# Fitting a minibinder to a Methylobacterium TIGR02301 family protein

How do you hold a helical surface where greasy side chains lie among charged and polar ones? That is the problem posed by this site on a TIGR02301 family protein from Methylobacterium. A binder has to cover hydrocarbon without stranding charges away from water.

Target sequence, possibly a single domain: MHHRRNVTTRHAASLWAAAVIVLVAATAQGQEAPDVPAPKRNAAKLAGLVGFVNINCDKLRTDQDRFKSVIRSMGVDPDELDRDALLLQAQSYLAAYQKDVPGSCQKADELFGRSGRIIPGVFLAR

Starting 64-residue minibinder: MLFDDPGSPESVRLFRRIVFGPDAEEPRRLDRFGLERRRLDREARRLRRDGAGRRAQRALSRYL

Predicted structure:
Amino acid sequence: MHHRRNVTTRHAASLWAAAVIVLVAATAQGQEAPDVPAPKRNAAKLAGLVGFVNINCDKLRTDQDRFKSVIRSMGVDPDELDRDALLLQAQSYLAAYQKDVPGSCQKADELFGRSGRIIPGVFLAR
Amino acid sequence: MLFDDPGSPESVRLFRRIVFGPDAEEPRRLDRFGLERRRLDREARRLRRDGAGRRAQRALSRYL
Repeated sequence: MHHRRNVTTRHAASLWAAAVIVLVAATAQGQEAPDVPAPKRNAAKLAGLVGFVNINCDKLRTDQDRFKSVIRSMGVDPDELDRDALLLQAQSYLAAYQKDVPGSCQKADELFGRSGRIIPGVFLAR
Repeated sequence: MLFDDPGSPESVRLFRRIVFGPDAEEPRRLDRFGLERRRLDREARRLRRDGAGRRAQRALSRYL
């Protein structure tokens, strides 16, 4: 009486190939090679945050000159933010921040407020 | 009031006004001698010397 099941090919062998690929992928991160898109994307994020604060954060106001100086310090011309394509990106970031209004107001103040940890004085007490 | 049609010209104009303030559509208060631009450039250079521009980019990428 024989009820031997054939030993099926193991899927475990593919784990070694995956481990090697993960090591190579960890050394080749493409996201941090954004010499151009990251500055403009980050400028759109800040513009979206400014719009969000102006609408939703009753205790904060934006220092417009400080905001524009920060954009310039990131290597972006503030006039590029006045273009429709970057403003559309900024609207999308504003919508994302509106998903957590109290948290986003607190983060705006923590990072960029009067005593902001990243750059103080973008947002000021109203 | 909200951005019901985010691609429309009206929505973009409203958002521009919200971000940049009520005079955003005007040619820049007729900055005839570039005085405002030069002041902003000086402050931006100061921020850059202090590493603030790179810190802002990192924070925006990481936390926002």

All structures and binding effects here are computed, not measured. Every mutation is in the binder, and each variant is compared with the parent sequence, the best design so far.

## 1. p.Ile18Lys, p.Phe20His, p.Leu60Val

Problem: In binder helix 1, Ile18 touches target Gly51 and Ile55, and Phe20 meets target Phe67 and Leu81. Helix 4's Leu60 sits among target Asn42, Lys45, Leu46, Met74 and Phe112. Would this variant lose grip?

Solution: Yes, its predicted grip loosens. Lys18 leaves target Gly51, His20 trades its greasy partners for a hydrogen bond to target Asp82, and Val60 misses target Leu46 and Met74. Reduced hydrophobic burial is the likely cost.

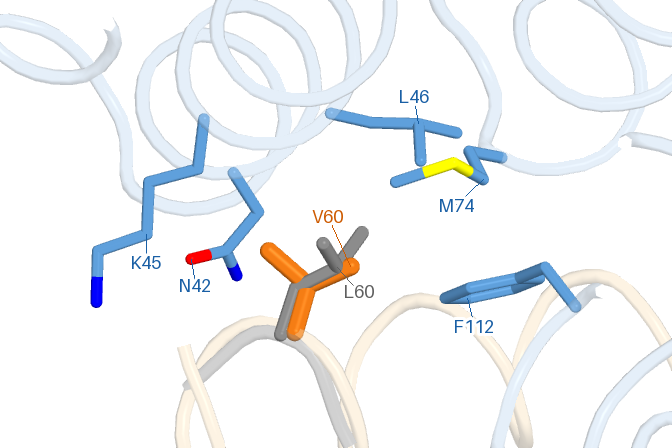
p.Leu60Val near Asn42, Lys45, Leu46, Met74 and Phe112, with the old side chain gray, the new orange and target residues blue. Only one of the repeated predictions is pictured each time, with dashes for its possible hydrogen bonds; some don't hold up in repeat predictions, and the text doesn't count them.

## 2. p.Phe15Thr, p.Val19Tyr

Problem: In helix 1, Phe15 covers target Leu87, Ala90, Gln91 and Leu94, while Val19 touches target Ala47 and Phe67. Do these mutations compromise recognition?

Solution: Yes, predicted recognition suffers. Thr15 hydrogen-bonds to target Gln91 but releases Ala90 and Leu94. Tyr19 bonds to the target's Leu81 backbone but leaves Phe67. The new bonds apparently cannot repay the lost packing.

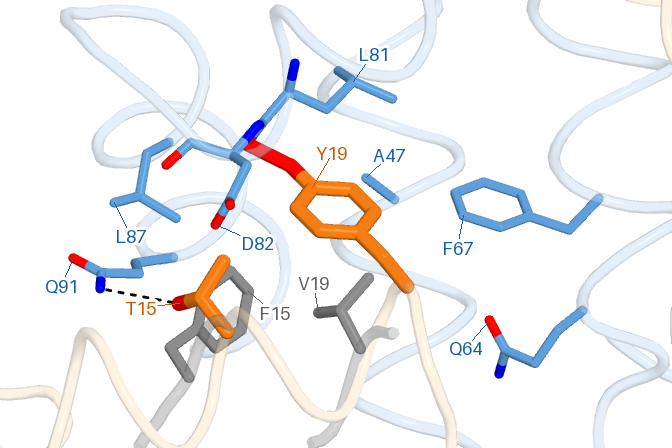
p.Val19Tyr and p.Phe15Thr near target Ala47, Phe67, Leu81, Leu87 and Gln91.

## 3. p.Ser11Gly, p.Phe15Leu

Problem: Helix 1's Ser11 grazes target Gln91, and Phe15 spans the target's Leu87 to Leu94 patch. Does this variant gain or lose affinity?

Solution: Neither; predicted affinity is about unchanged, so the parent stays. Gly11 has no steady partner, and Leu15 keeps target Leu87 and Gln91. A smaller hydrophobic side chain seems adequate here.

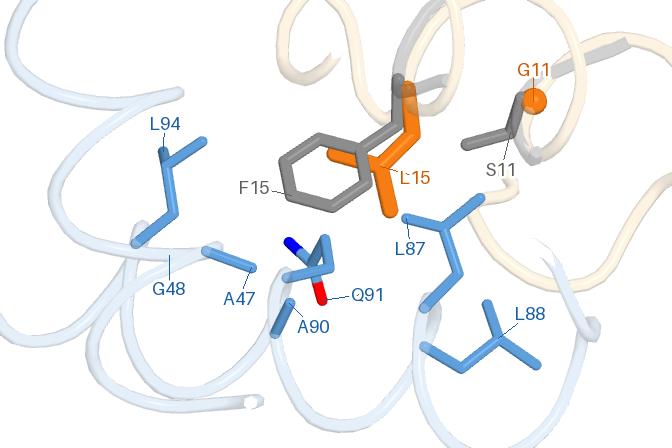
p.Phe15Leu and p.Ser11Gly near target Leu87, Ala90, Gln91 and Leu94.

## 4. p.Arg28Glu, p.Leu60Phe

Problem: Helix 2's Arg28 lies near the like-charged target Lys68, and Leu60 fills the hollow by target Leu46 and Phe112. Which direction does binding move?

Solution: Predicted binding stays roughly flat, and the parent stands. Glu28 removes the like-charge pairing but finds no steady partner. Phe60 keeps leucine's neighbors except target Met74, suggesting room for a ring.

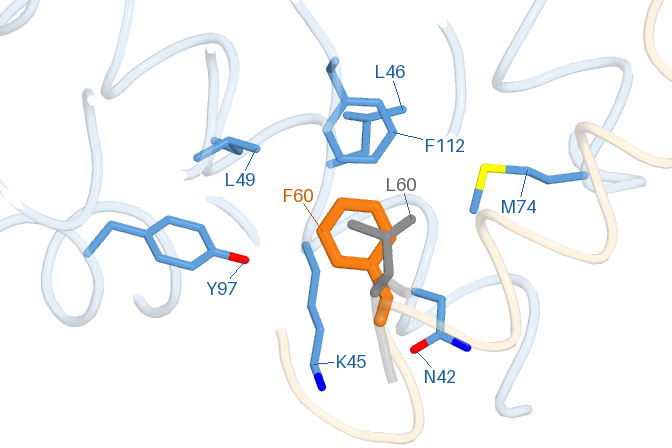
p.Leu60Phe near target Asn42, Lys45, Leu46, Met74 and Phe112.

## 5. p.Phe20Arg, p.Glu43Gln, p.Leu47Gln

Problem: Phe20 rests against target Phe67 and Leu81. In helix 3, Glu43 forms a salt bridge with target Arg66, and Leu47 touches target Ser69, Val70 and Ser73. Are these mutations likely to hurt?

Solution: Yes, the predicted interaction weakens sharply, and the binder cannot be placed reliably. Two greasy side chains turn polar and a charge pair disappears; any of these could be responsible.

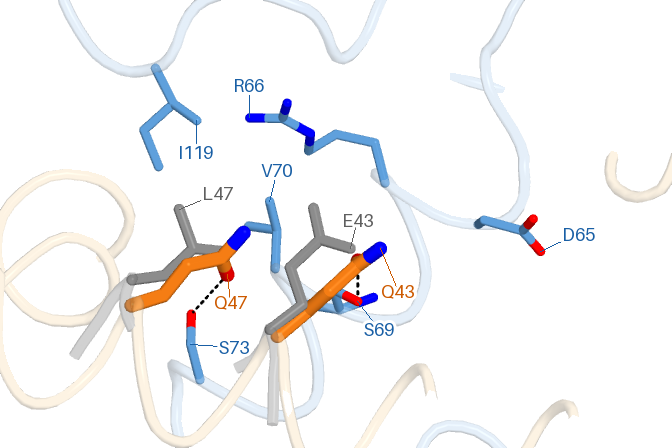
p.Leu47Gln and p.Glu43Gln near target Arg66, Ser69, Val70 and Ser73.

## 6. p.Leu30Arg, p.Gly53Ser

Problem: Helix 2's Leu30 has no steady target contact, and helix 4's Gly53 only brushes target Ser73 and Met74. How does binding change?

Solution: Predicted binding gets a boost, and this variant becomes the parent. Ser53 hydrogen-bonds to both the backbone and side chain of target Ser73. Its small hydroxyl is the likelier cause, although Arg30, still without a partner, could contribute indirectly.

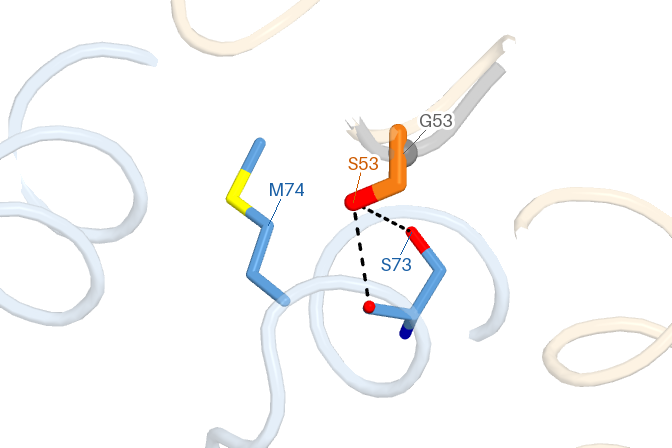
p.Gly53Ser beside target Ser73 and Met74.

## 7. p.Pro6Tyr, p.Leu47Ile, p.Tyr63Leu

Problem: Pro6, in the opening loop, skims target Leu88 and Gln91. Leu47 covers target Val70, and helix 4's Tyr63 grazes target Leu111 and Arg117. Would this variant lose grip?

Solution: No, its predicted grip is about the same, so the parent remains. Ile47 keeps leucine's partners. Tyr6 hydrogen-bonds to target Ser92 and Leu63 reaches target Tyr97, but losses elsewhere, including binder Phe3's contact with target Leu94, may offset these gains.

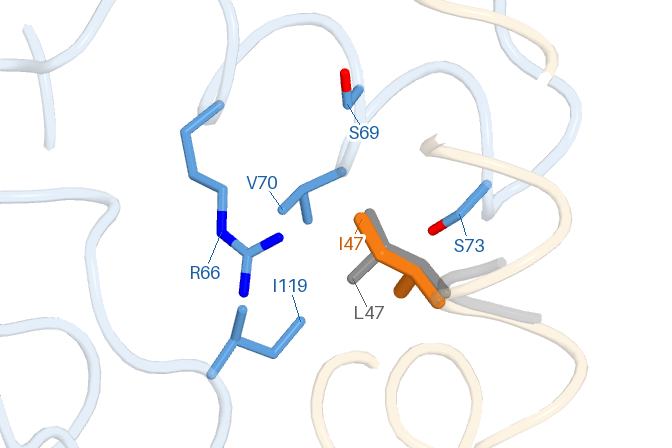
p.Leu47Ile near target Ser69, Val70 and Ser73.

## 8. p.Phe3Leu, p.Glu43Tyr

Problem: Phe3, in the opening loop, lies against target Gln91 and Leu94. Glu43 pairs with target Arg66 and touches Ser69. Do these mutations compromise recognition?

Solution: Yes, predicted recognition falls steeply, leaving no trustworthy arrangement. Tyrosine's bulky, neutral ring cannot replace the salt bridge, a plausible cause, though the smaller Leu3 may share the blame.

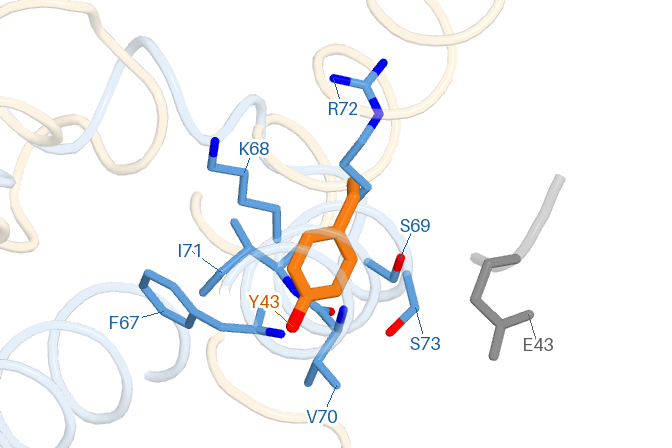
p.Glu43Tyr laid onto the parent's pose, near target Lys68, Ser69, Val70 and Ser73.

## 9. p.Arg39Gln, p.Leu60Asp

Problem: Helix 3's Arg39 forms a salt bridge with target Asp65, and Leu60 nestles against target Leu46 and Phe112. Does this variant gain or lose affinity?

Solution: It loses much of its predicted affinity, and its placement is uncertain. Burying aspartate among hydrocarbons is probably expensive, and neutral Gln39 also forfeits a charge pair.

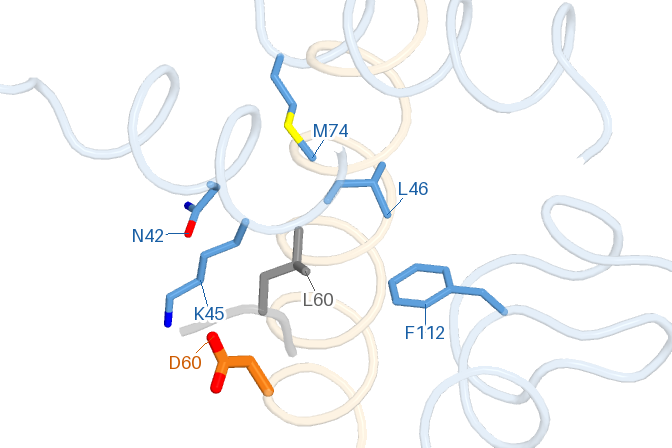
p.Leu60Asp laid onto the parent's pose, near target Lys45, Leu46 and Phe112.

## 10. p.Pro27Gln, p.Ser61Glu, p.Tyr63His

Problem: Helix 2's Pro27 touches target Asp79. In helix 4, Ser61 hydrogen-bonds to target Asn42, and Tyr63 skims target Leu111 and Arg117. Which direction does binding move?

Solution: Upward in the prediction, making this the new parent. The longer Glu61 keeps the bond to target Asn42 and also lies against it, while Gln27 and His63 make only glancing contacts. Elsewhere, binder Phe20 gains target Pro78 and binder Arg28 gains target Asp79. The benefit may come from this wider adjustment, and no single mutation can claim it.

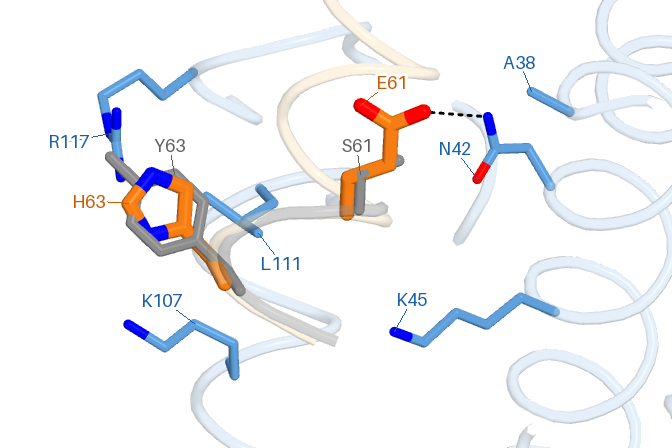
p.Ser61Glu and p.Tyr63His near target Asn42, Lys45, Lys107 and Leu111.

## 11. p.Ile18Val, p.Phe20Met, p.Arg39Lys

Problem: Ile18 touches target Gly51 and Ile55, Phe20 now contacts target Phe67, Lys68, Pro78 and Leu81, and Arg39 pairs with target Asp65. Are these mutations likely to hurt?

Solution: Yes, they are predicted to hurt. Val18 keeps its partners, but Met20 retains only target Pro78, and Lys39 has no steady contact. Matching greasiness or charge seems insufficient without the right shape.

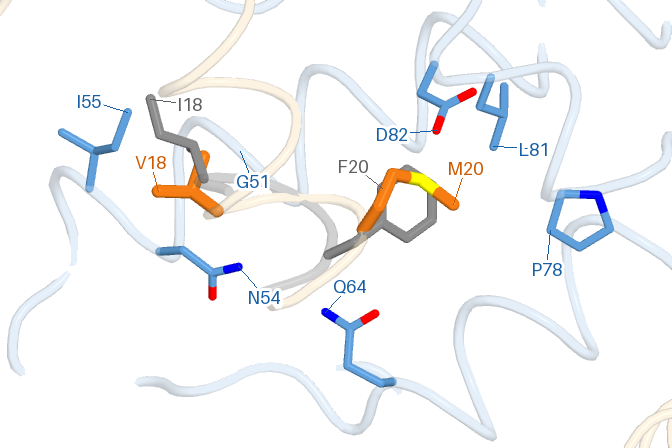
p.Phe20Met and p.Ile18Val near target Gly51, Ile55, Pro78 and Leu81.

## 12. p.Pro6Phe, p.Ser53Gly, p.His63Leu

Problem: Pro6 grazes target Leu88 and Gln91, Ser53 hydrogen-bonds to target Ser73, and His63 brushes target Lys107 and Leu111. How does binding change?

Solution: Predicted binding erodes. Phe6 meets target Gln91 and Ser92, and Leu63 reaches target Tyr97. However, Gly53 gives up the hydrogen bonds and binder Phe20 slips off target Lys68 and Pro78, losses that probably outweigh the gains.

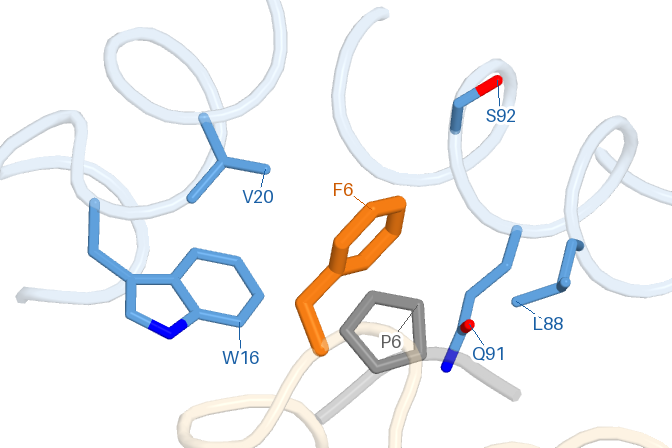
p.Pro6Phe near target Leu88, Gln91 and Ser92, with the old binder laid onto the new pose.

## 13. p.Phe20Leu, p.Ala44Tyr, p.Leu47Thr

Problem: Phe20 occupies the patch around target Phe67. In helix 3, Ala44 sits against target Arg72 and Ser73, and Leu47 covers target Val70. Would this variant lose grip?

Solution: Yes, its predicted grip loosens drastically, with no dependable binding geometry. Tyrosine may crowd the space alanine fits, while Leu20 and Thr47 both offer less hydrophobic surface.

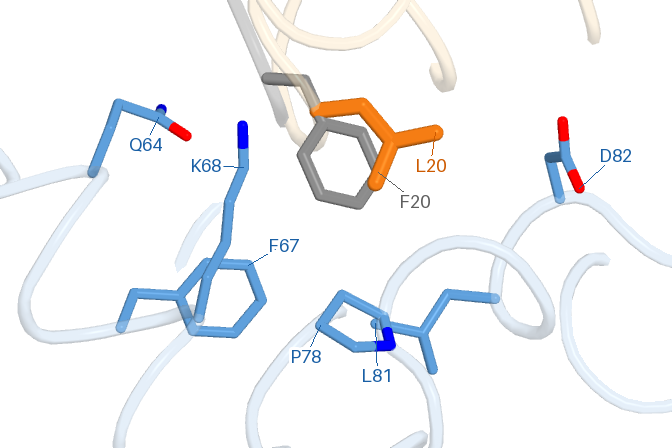
p.Phe20Leu near target Phe67, Lys68, Pro78 and Leu81.

## 14. p.Phe20Met, p.Glu43Leu, p.Leu64Glu

Problem: Phe20 leans on target Phe67, and Glu43 pairs with target Arg66. The binder's terminal Leu64 contacts target Tyr97, Lys107, Leu111 and Phe112. Do these mutations compromise recognition?

Solution: Yes, severely in the prediction, and no convincing complex emerges. Met20 did less harm in variant 11, which casts suspicion on the broken salt bridge or the acid placed in a largely greasy patch.

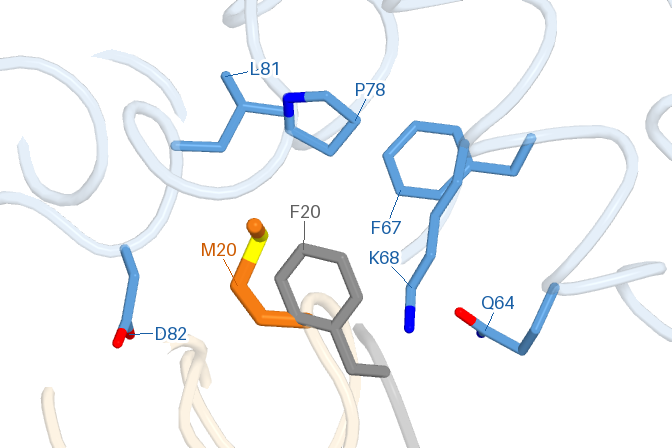
p.Phe20Met near target Phe67, Lys68, Pro78 and Leu81.

## 15. p.Gln27Phe, p.Ser53Gly

Problem: Helix 2's Gln27 lightly touches target Lys68, and Ser53 hydrogen-bonds to target Ser73. Does this variant gain or lose affinity?

Solution: It loses predicted affinity. Phe27 finds no steady partner, and Gly53 merely brushes target Ser73 and Met74. Together with variants 6 and 12, this points to the serine hydroxyl, although position 53 never changes alone.

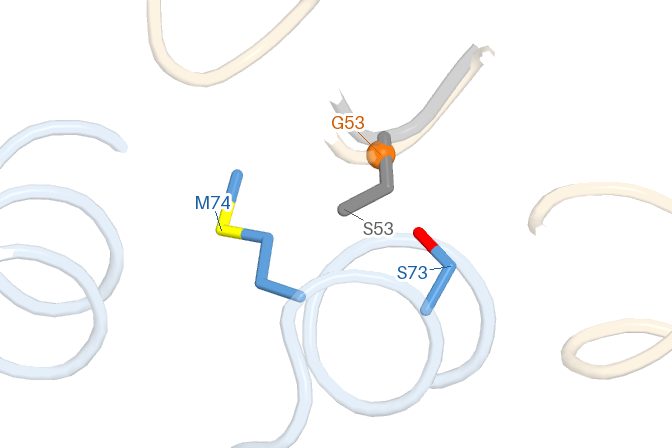
p.Ser53Gly beside target Ser73 and Met74.

## 16. p.Val19Ile, p.Phe20Asp, p.Arg39Glu

Problem: Val19 and Phe20 both touch target Phe67, and Arg39 pairs with target Asp65. Which direction does binding move?

Solution: Steeply downward in the prediction, with no reliable placement. Asp20 would bring charge into a greasy patch, and Glu39 would face another acid. Both look more disruptive than the conservative Ile19.

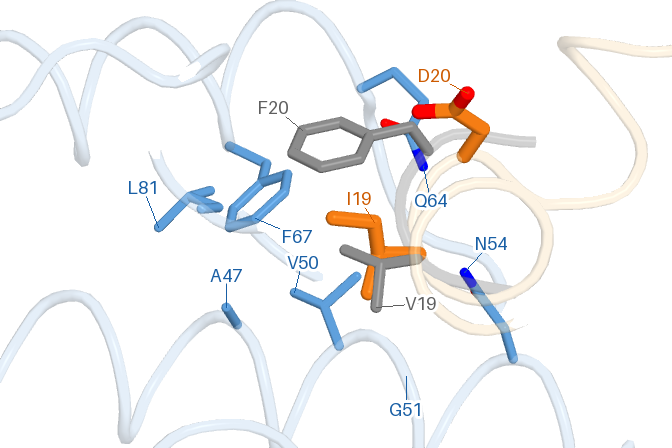
p.Val19Ile and p.Phe20Asp near target Ala47, Gln64, Phe67 and Leu81.

## What this target wants

The best design is variant 10, which carries p.Leu30Arg and p.Gly53Ser plus p.Pro27Gln, p.Ser61Glu and p.Tyr63His. It is predicted to bind better than the start, through a confidently modelled interface.

Final sequence: MLFDDPGSPESVRLFRRIVFGPDAEEQRRRDRFGLERRRLDREARRLRRDGASRRAQRALERHL

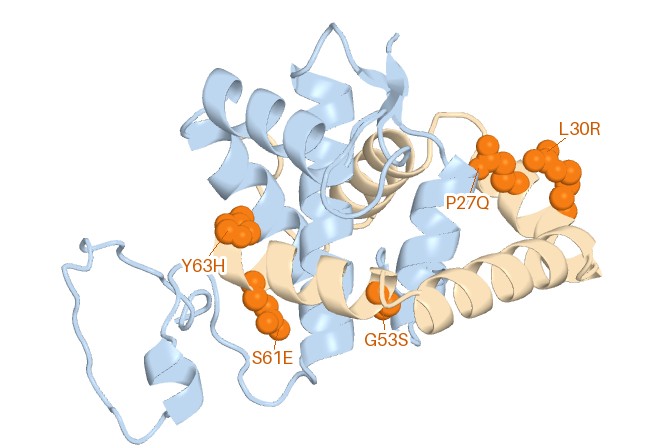
The final complex, with the target pale blue, the binder pale orange and side chains that differ from the start as orange spheres.

Mutations always arrive in groups, so preferences at single positions are inferences. The predictions favor hydrophobic anchors: binder Phe20 against target Phe67, Pro78 and Leu81, Phe or Leu at 15 over target Leu87, Leu or Ile at 47 over target Val70, and Leu or Phe at 60 by target Leu46 and Phe112. Binder Ile18, Val19 and Leu64 extend this greasy contact.

Around those anchors, the predictions favor matched polar groups: binder Glu43 with target Arg66, binder Arg39 with target Asp65, and binder Ser53 with target Ser73. The best design also sets its Glu61 against target Asn42 and keeps position 44 small.

They disfavor replacing Phe20, making the anchors polar or charged, disturbing those salt bridges, and stripping position 53 back to glycine. Extra contacts at binder positions 6 and 63 bring no evident predicted gain.